# Side-chain replacements in a minibinder against dynein light chain

The target was dynein light chain from Cyprinoidei.

Target sequence: MARSSIVIHNAVMSDEMQREALQCALLAVNMYQNASGIATYIAKEFDRKYQRTWHCVVGNTFSSYVQHTSNSYMFFSVSDKNILLFKTG

Starting binder sequence: MNTIEFEIDIDELFRARSRSEFADWRRRNRDRVERNYSGADRKKLLRIVDSFAAMKERLAERQ

All structures and effects on binding described here came from computation rather than experiment.

## The binder's N-terminal strand and third helix

Design 1 combined N2->I, T3->R and D9->Q and was predicted to bind far more weakly than the starting binder, which remained the incumbent. Binder N2 and T3 had only grazed the target around I8, whereas binder D9 had formed a salt bridge with target R3. Losing that charge pair may have mattered, but the variant could not be placed reliably and no replacement was tested alone.

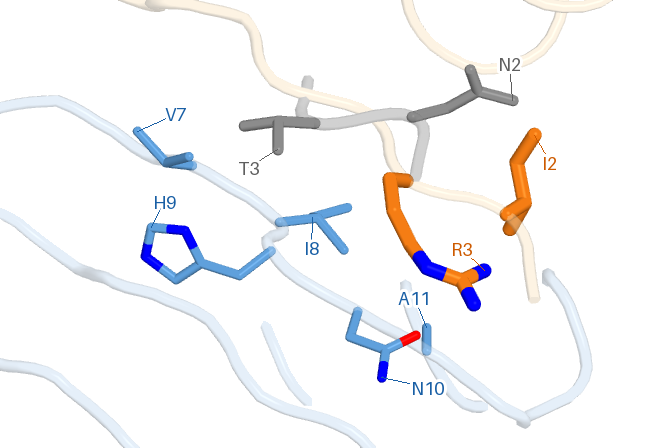
T3->R and N2->I beside target V7 to A11, with old side chains in gray, new ones in orange and target residues in blue. Here and below, any dashes link polar atoms that lie close in one sampled model; the text goes by what most predictions agree on, which may be fewer bonds.

Design 2, carrying D11->P, I48->Q and F52->L, was also predicted to bind far more weakly. Binder D11 had been peripheral, but I48 had rested against target R19 and L22, and F52 against target I6, L22, Q23 and L26. No dependable complex emerged. A polar glutamine and a smaller leucine plausibly covered this largely hydrophobic surface less well, and proline may have disturbed the binder's first helix.

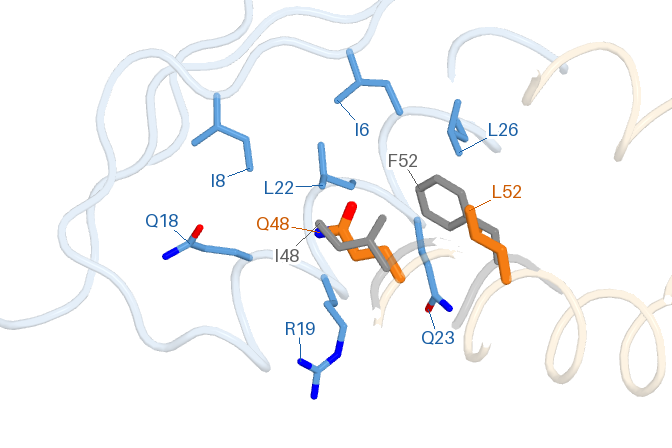
F52->L and I48->Q, overlaid on the incumbent's pose, near target I6, R19, L22, Q23 and L26.

Design 3 made the single replacement E5->R, and predicted binding was essentially unchanged. Both side chains lay against target V7 from the binder's strand, and arginine added a hydrogen bond to target S5. That bond brought no evident benefit, so the incumbent stood.

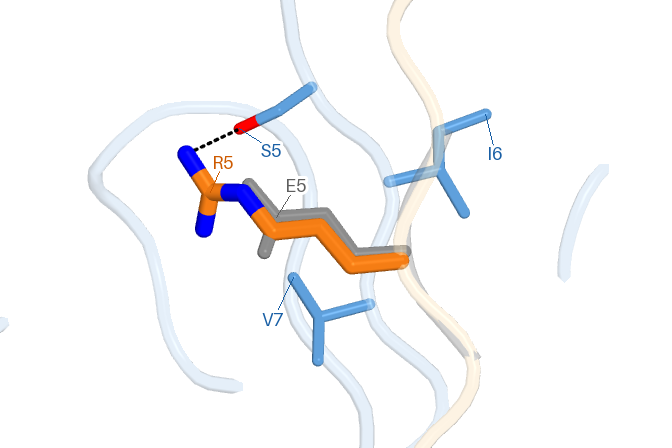
E5->R beside target S5, I6 and V7.

Design 4 joined E5->R with N2->P and I4->L and was predicted to bind far more tightly, becoming the incumbent. Binder R5 again bonded to target S5, L4 kept the backbone hydrogen bond to target I8, and P2 stayed marginal. A close approach between the positive charges of binder R47 and target R19 disappeared. Because E5->R alone had been neutral, the gain probably required at least one of the other replacements, perhaps through the conformation of the strand, although their contacts did not explain it.

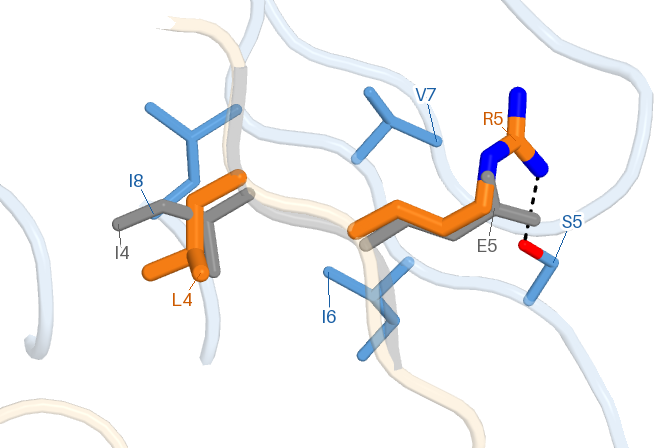
E5->R and I4->L alongside target S5 to I8.

## Charged positions facing target R3, D15 and R19

Design 5 introduced D9->Y, R32->Q and K44->E, and its predicted binding was far weaker than the new incumbent's. Binder D9 had paired with target R3, while binder K44 had formed a salt bridge with target D15 and a hydrogen bond with Q18. The variant had no trustworthy placement. Removing these pairings and putting an acid near target D15 probably outweighed any relief of the repulsion between binder R32 and target R3.

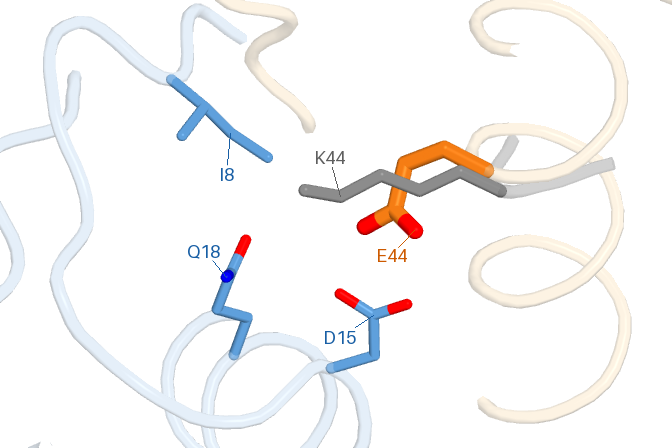
K44->E, overlaid on the incumbent's pose, with target I8, D15 and Q18.

With R47->E alone, design 6 was predicted to bind more tightly and became the incumbent. The arginine, in the binder's third helix, had lain against target R19, and the glutamate formed a salt bridge with that residue. This attraction apparently outweighed the cost of sitting near the negative charge of target D15. Elsewhere, binder E7 gained contact with target S4.

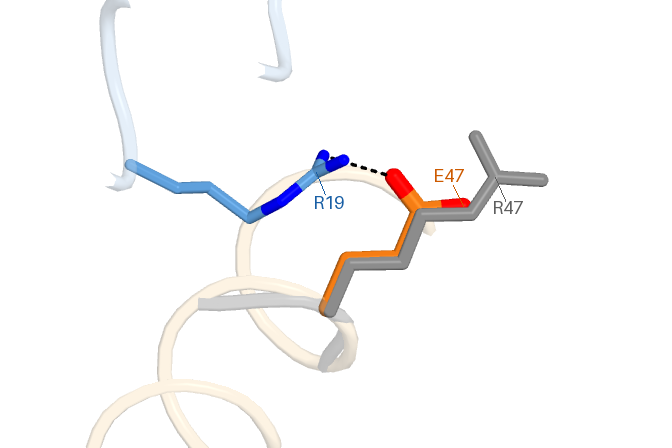
R47->E opposite target R19.

## The target's helical face and adjoining strand

Design 7 brought together D11->E, M55->V and L59->R; it was predicted to bind more weakly and was not kept. Binder M55 had spanned target Q23 and L27, but the shorter valine reached only L27. Binder E11 made no lasting contact, and R59 merely brushed target M31 and Y41. Binder T3 gained hydrogen bonding to target I8, while I10 lost target L26. Thinner coverage of the target's helix was one possible cause.

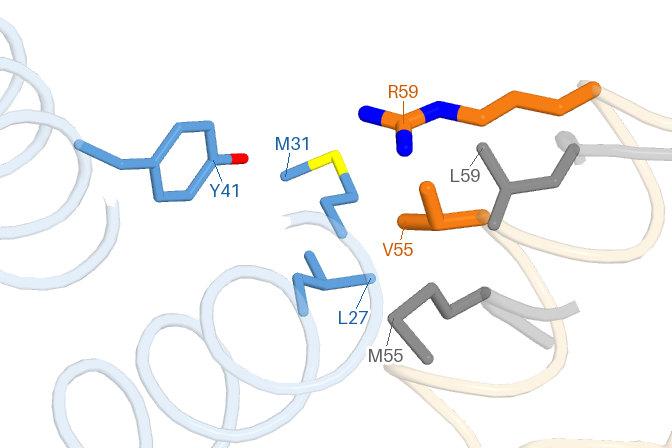
M55->V and L59->R near target L27, M31 and Y41, with the incumbent overlaid on the new pose.

For design 8, which contained M1->Q, F6->I and F52->Y, far weaker binding was predicted. Binder M1 had hardly engaged the target, but F6 and F52 had both contacted target I6, with F6 also pairing with its backbone. Removing one ring and adding a hydroxyl to the other may have disrupted this hydrophobic cluster, though the modelled complex was too uncertain to show how.

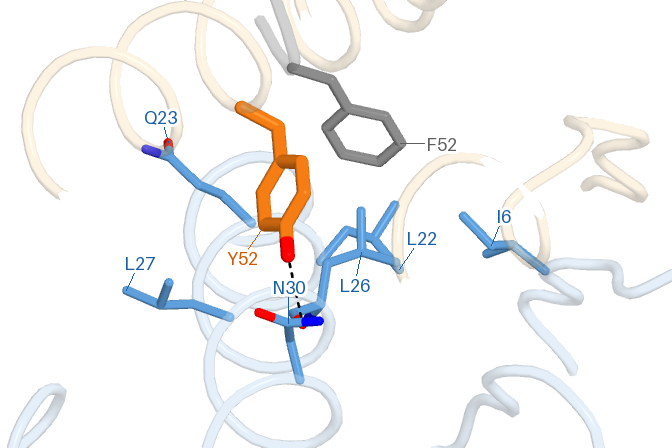
F52->Y among target I6, L22, Q23, L26, L27 and N30.

Design 9, I10->L, was predicted to bind about as tightly as the incumbent and was not carried forward. At this position in the binder's first helix, either isomer contacted target S4 and L26, suggesting that hydrophobic bulk mattered more than the placement of the branch.

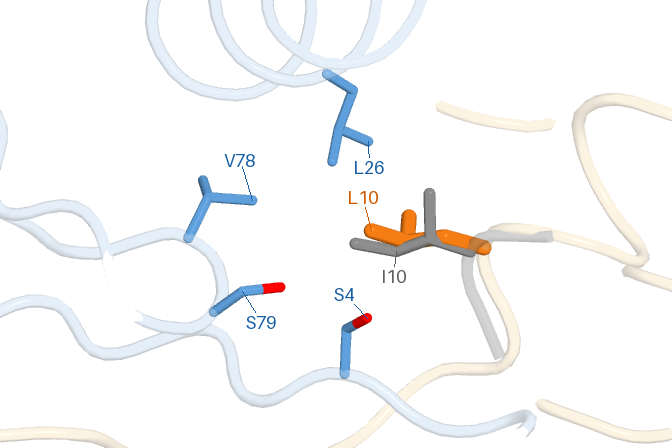
I10->L near target S4, L26, V78 and S79.

The replacement I48->W gave design 10, which was predicted to bind more weakly. Tryptophan retained the isoleucine's contacts with target R19 and L22 and extended to target I8 and Q18. However, binder I8 lost its backbone hydrogen bond to target S4, and binder E7 lost contact with target S4 and S5. The large ring may have shifted the binder, gaining local contact at the expense of strand pairing.

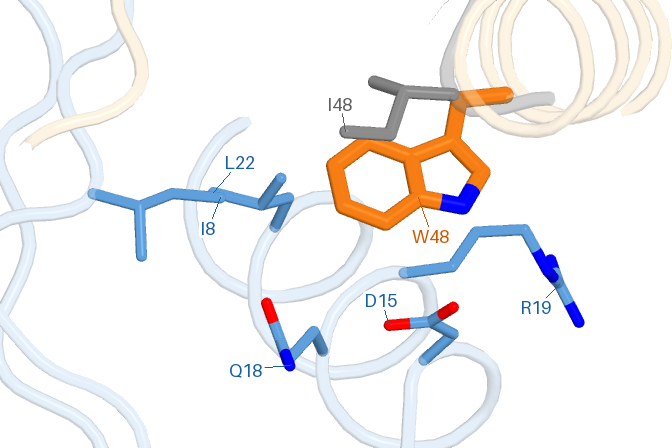
I48->W among target I8, D15, Q18, R19 and L22.

Design 11 combined T3->M, F14->M and E47->W and was predicted to bind far more weakly. Binder M3, unlike the loosely engaged threonine, bonded to the backbone of target I8 and contacted N10 and A11. Binder M14 kept the phenylalanine's contacts with target L26 and N30 but lost L27. Binder W47 lay across target D15, E16 and R19 without the salt bridge. These losses seemingly outweighed the N-terminal gains, though their separate costs were unknown.

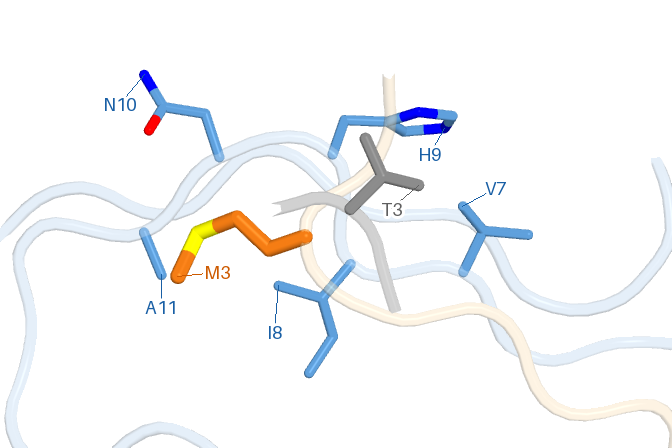
T3->M beside target V7 to A11.

Far weaker binding was likewise predicted for design 12, with R5->L, I8->L and F14->K. The binder adopted a different pose, in which neither leucine held a steady contact, whereas R5 had met target V7 and I8 had met target S4, I6 and L26. Binder K14 only skimmed target Q23 and L27. A charge probably suited the phenylalanine's hydrophobic site poorly, but the strand replacements could also have contributed.

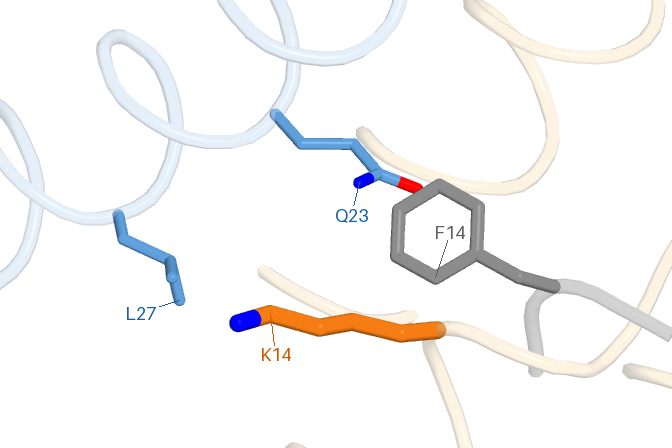
F14->K near target Q23 and L27, with the incumbent overlaid on the new pose.

Design 13 carried R5->L, R32->V and F52->Y and was predicted to bind far more weakly. Binder L5 still contacted target V7, while V32 no longer reached target R3. Binder Y52 gave up target I6, L22 and Q23, lying instead against L26 and L27 and hydrogen bonding to N30. The hydroxyl may have drawn the ring out of its hydrophobic seat, which would fit design 8, although F52->Y was never tested alone.

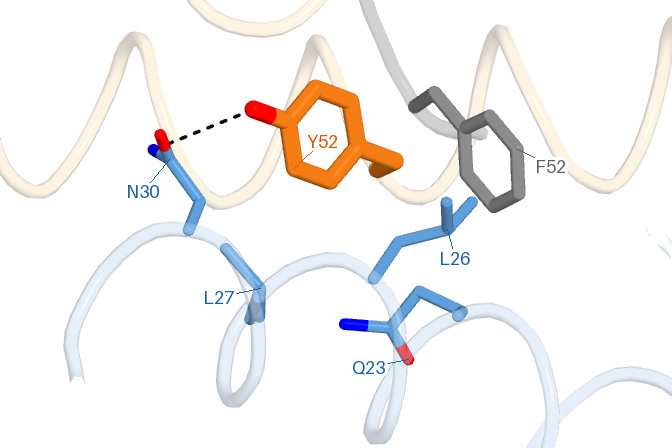
F52->Y near target Q23, L26, L27 and N30, with the incumbent overlaid on the new pose.

Design 14 changed only F14->L and was predicted to bind far more weakly. The phenylalanine, in the binder's first helix, had covered target L26, L27 and N30, and with leucine no reliable arrangement was found. Hydrophobicity alone therefore seemed insufficient. A need for the broad aromatic ring would also fit the designs with methionine or lysine here.

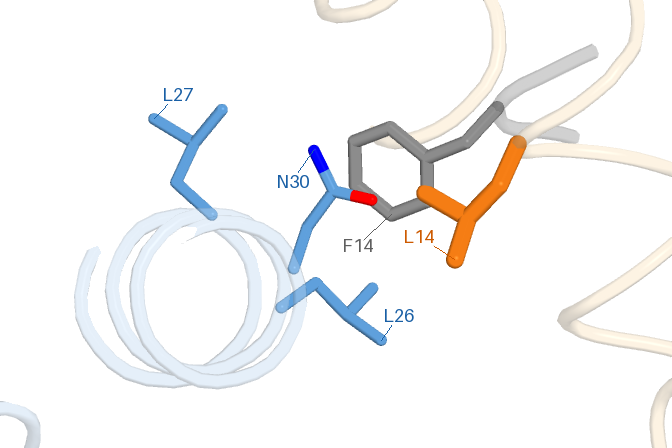
F14->L facing target L26, L27 and N30.

At the neighbouring position, L13->R in design 15 also led to far weaker predicted binding. Binder L13 had made only glancing contact with target L26, and the variant's placement was uncertain, so the contacts did not explain the result. The leucine may have supported the binder's own fold in a way that a charged side chain could not.

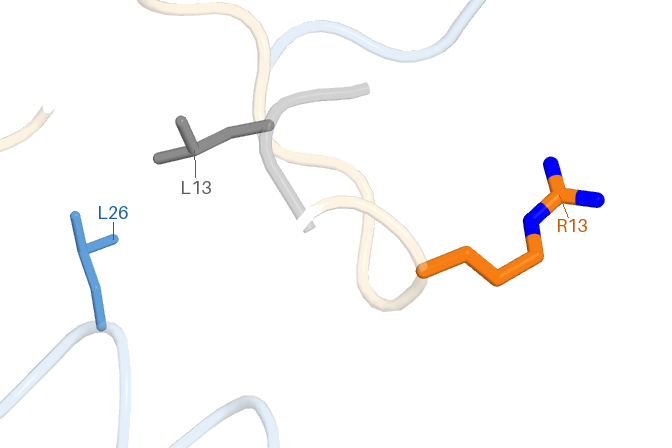
L13->R, overlaid on the incumbent's pose, near target L26.

## Contacts around target R3 to S5, D15 and L26

Design 16, comprising E7->Q, F14->S and K44->Y, was predicted to bind far more weakly and yielded no well-defined complex. Binder E7 had lain along target R3, S4 and S5, and glutamine preserved its size. Serine, by contrast, removed the ring covering target L26 and L27, and tyrosine could not replace the lysine's salt bridge with target D15. Either loss could have contributed.

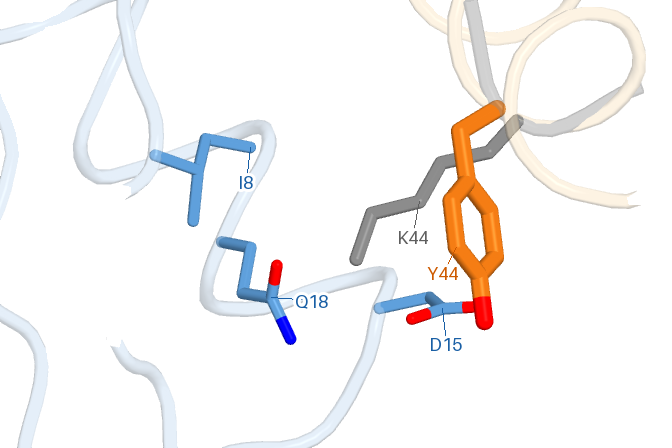
K44->Y, overlaid on the incumbent's pose, with target I8, D15 and Q18.

In design 17, E7->T left predicted binding about the same, and the incumbent was retained. Threonine kept contact with target R3 but not with S4 or S5, suggesting that neither the glutamate's reach nor its charge was essential at this strand position.

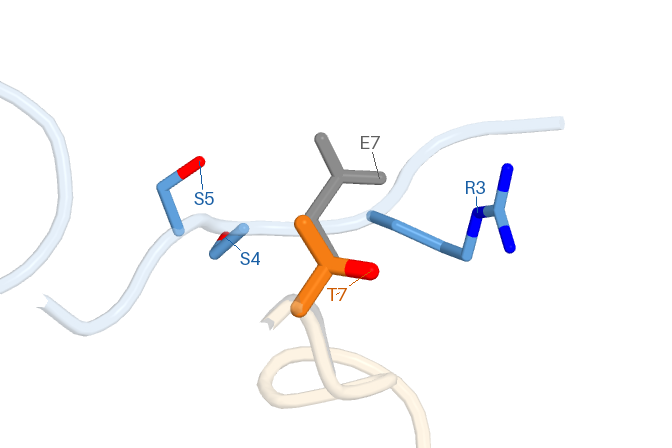
E7->T beside target R3, S4 and S5.

## The interface as a whole

The best design overall was design 6, which carried N2->P, I4->L, E5->R and R47->E and was predicted to bind far more tightly than the starting binder, with a confidently modelled interface.

Final binder sequence: MPTLRFEIDIDELFRARSRSEFADWRRRNRDRVERNYSGADRKKLLEIVDSFAAMKERLAERQ

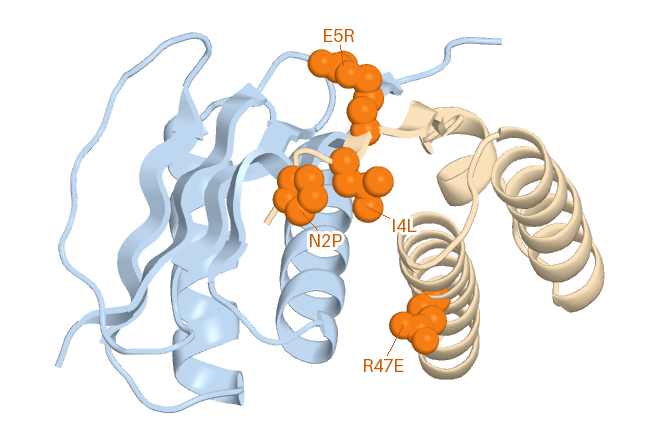
The final complex, with the target in pale blue, the binder in pale orange and side chains that differ from the start as orange spheres.

The predictions favored a binder strand whose residues 4, 6 and 8 paired with the backbone of target I8, I6 and S4, best achieved in designs carrying P2, L4 and R5 together. Beside it, they favored hydrophobic coverage of target I6, L22, L26 and L27 by binder F6, I8, I10, F14, I48, F52 and M55. The case for phenylalanine was direct at position 14 and rested on combined replacements at position 52. Among charges, they favored glutamate at binder position 47, opposite target R19, and, less certainly, keeping binder D9 and K44 opposite target R3 and D15.

Binder position 7 tolerated threonine, and position 10 tolerated leucine. The predictions argued against a non-aromatic residue at 14, arginine at 13, tryptophan at 48 and probably tyrosine at 52. Added contacts did not improve predicted binding when they came at the expense of the existing strand pairing or hydrophobic coverage.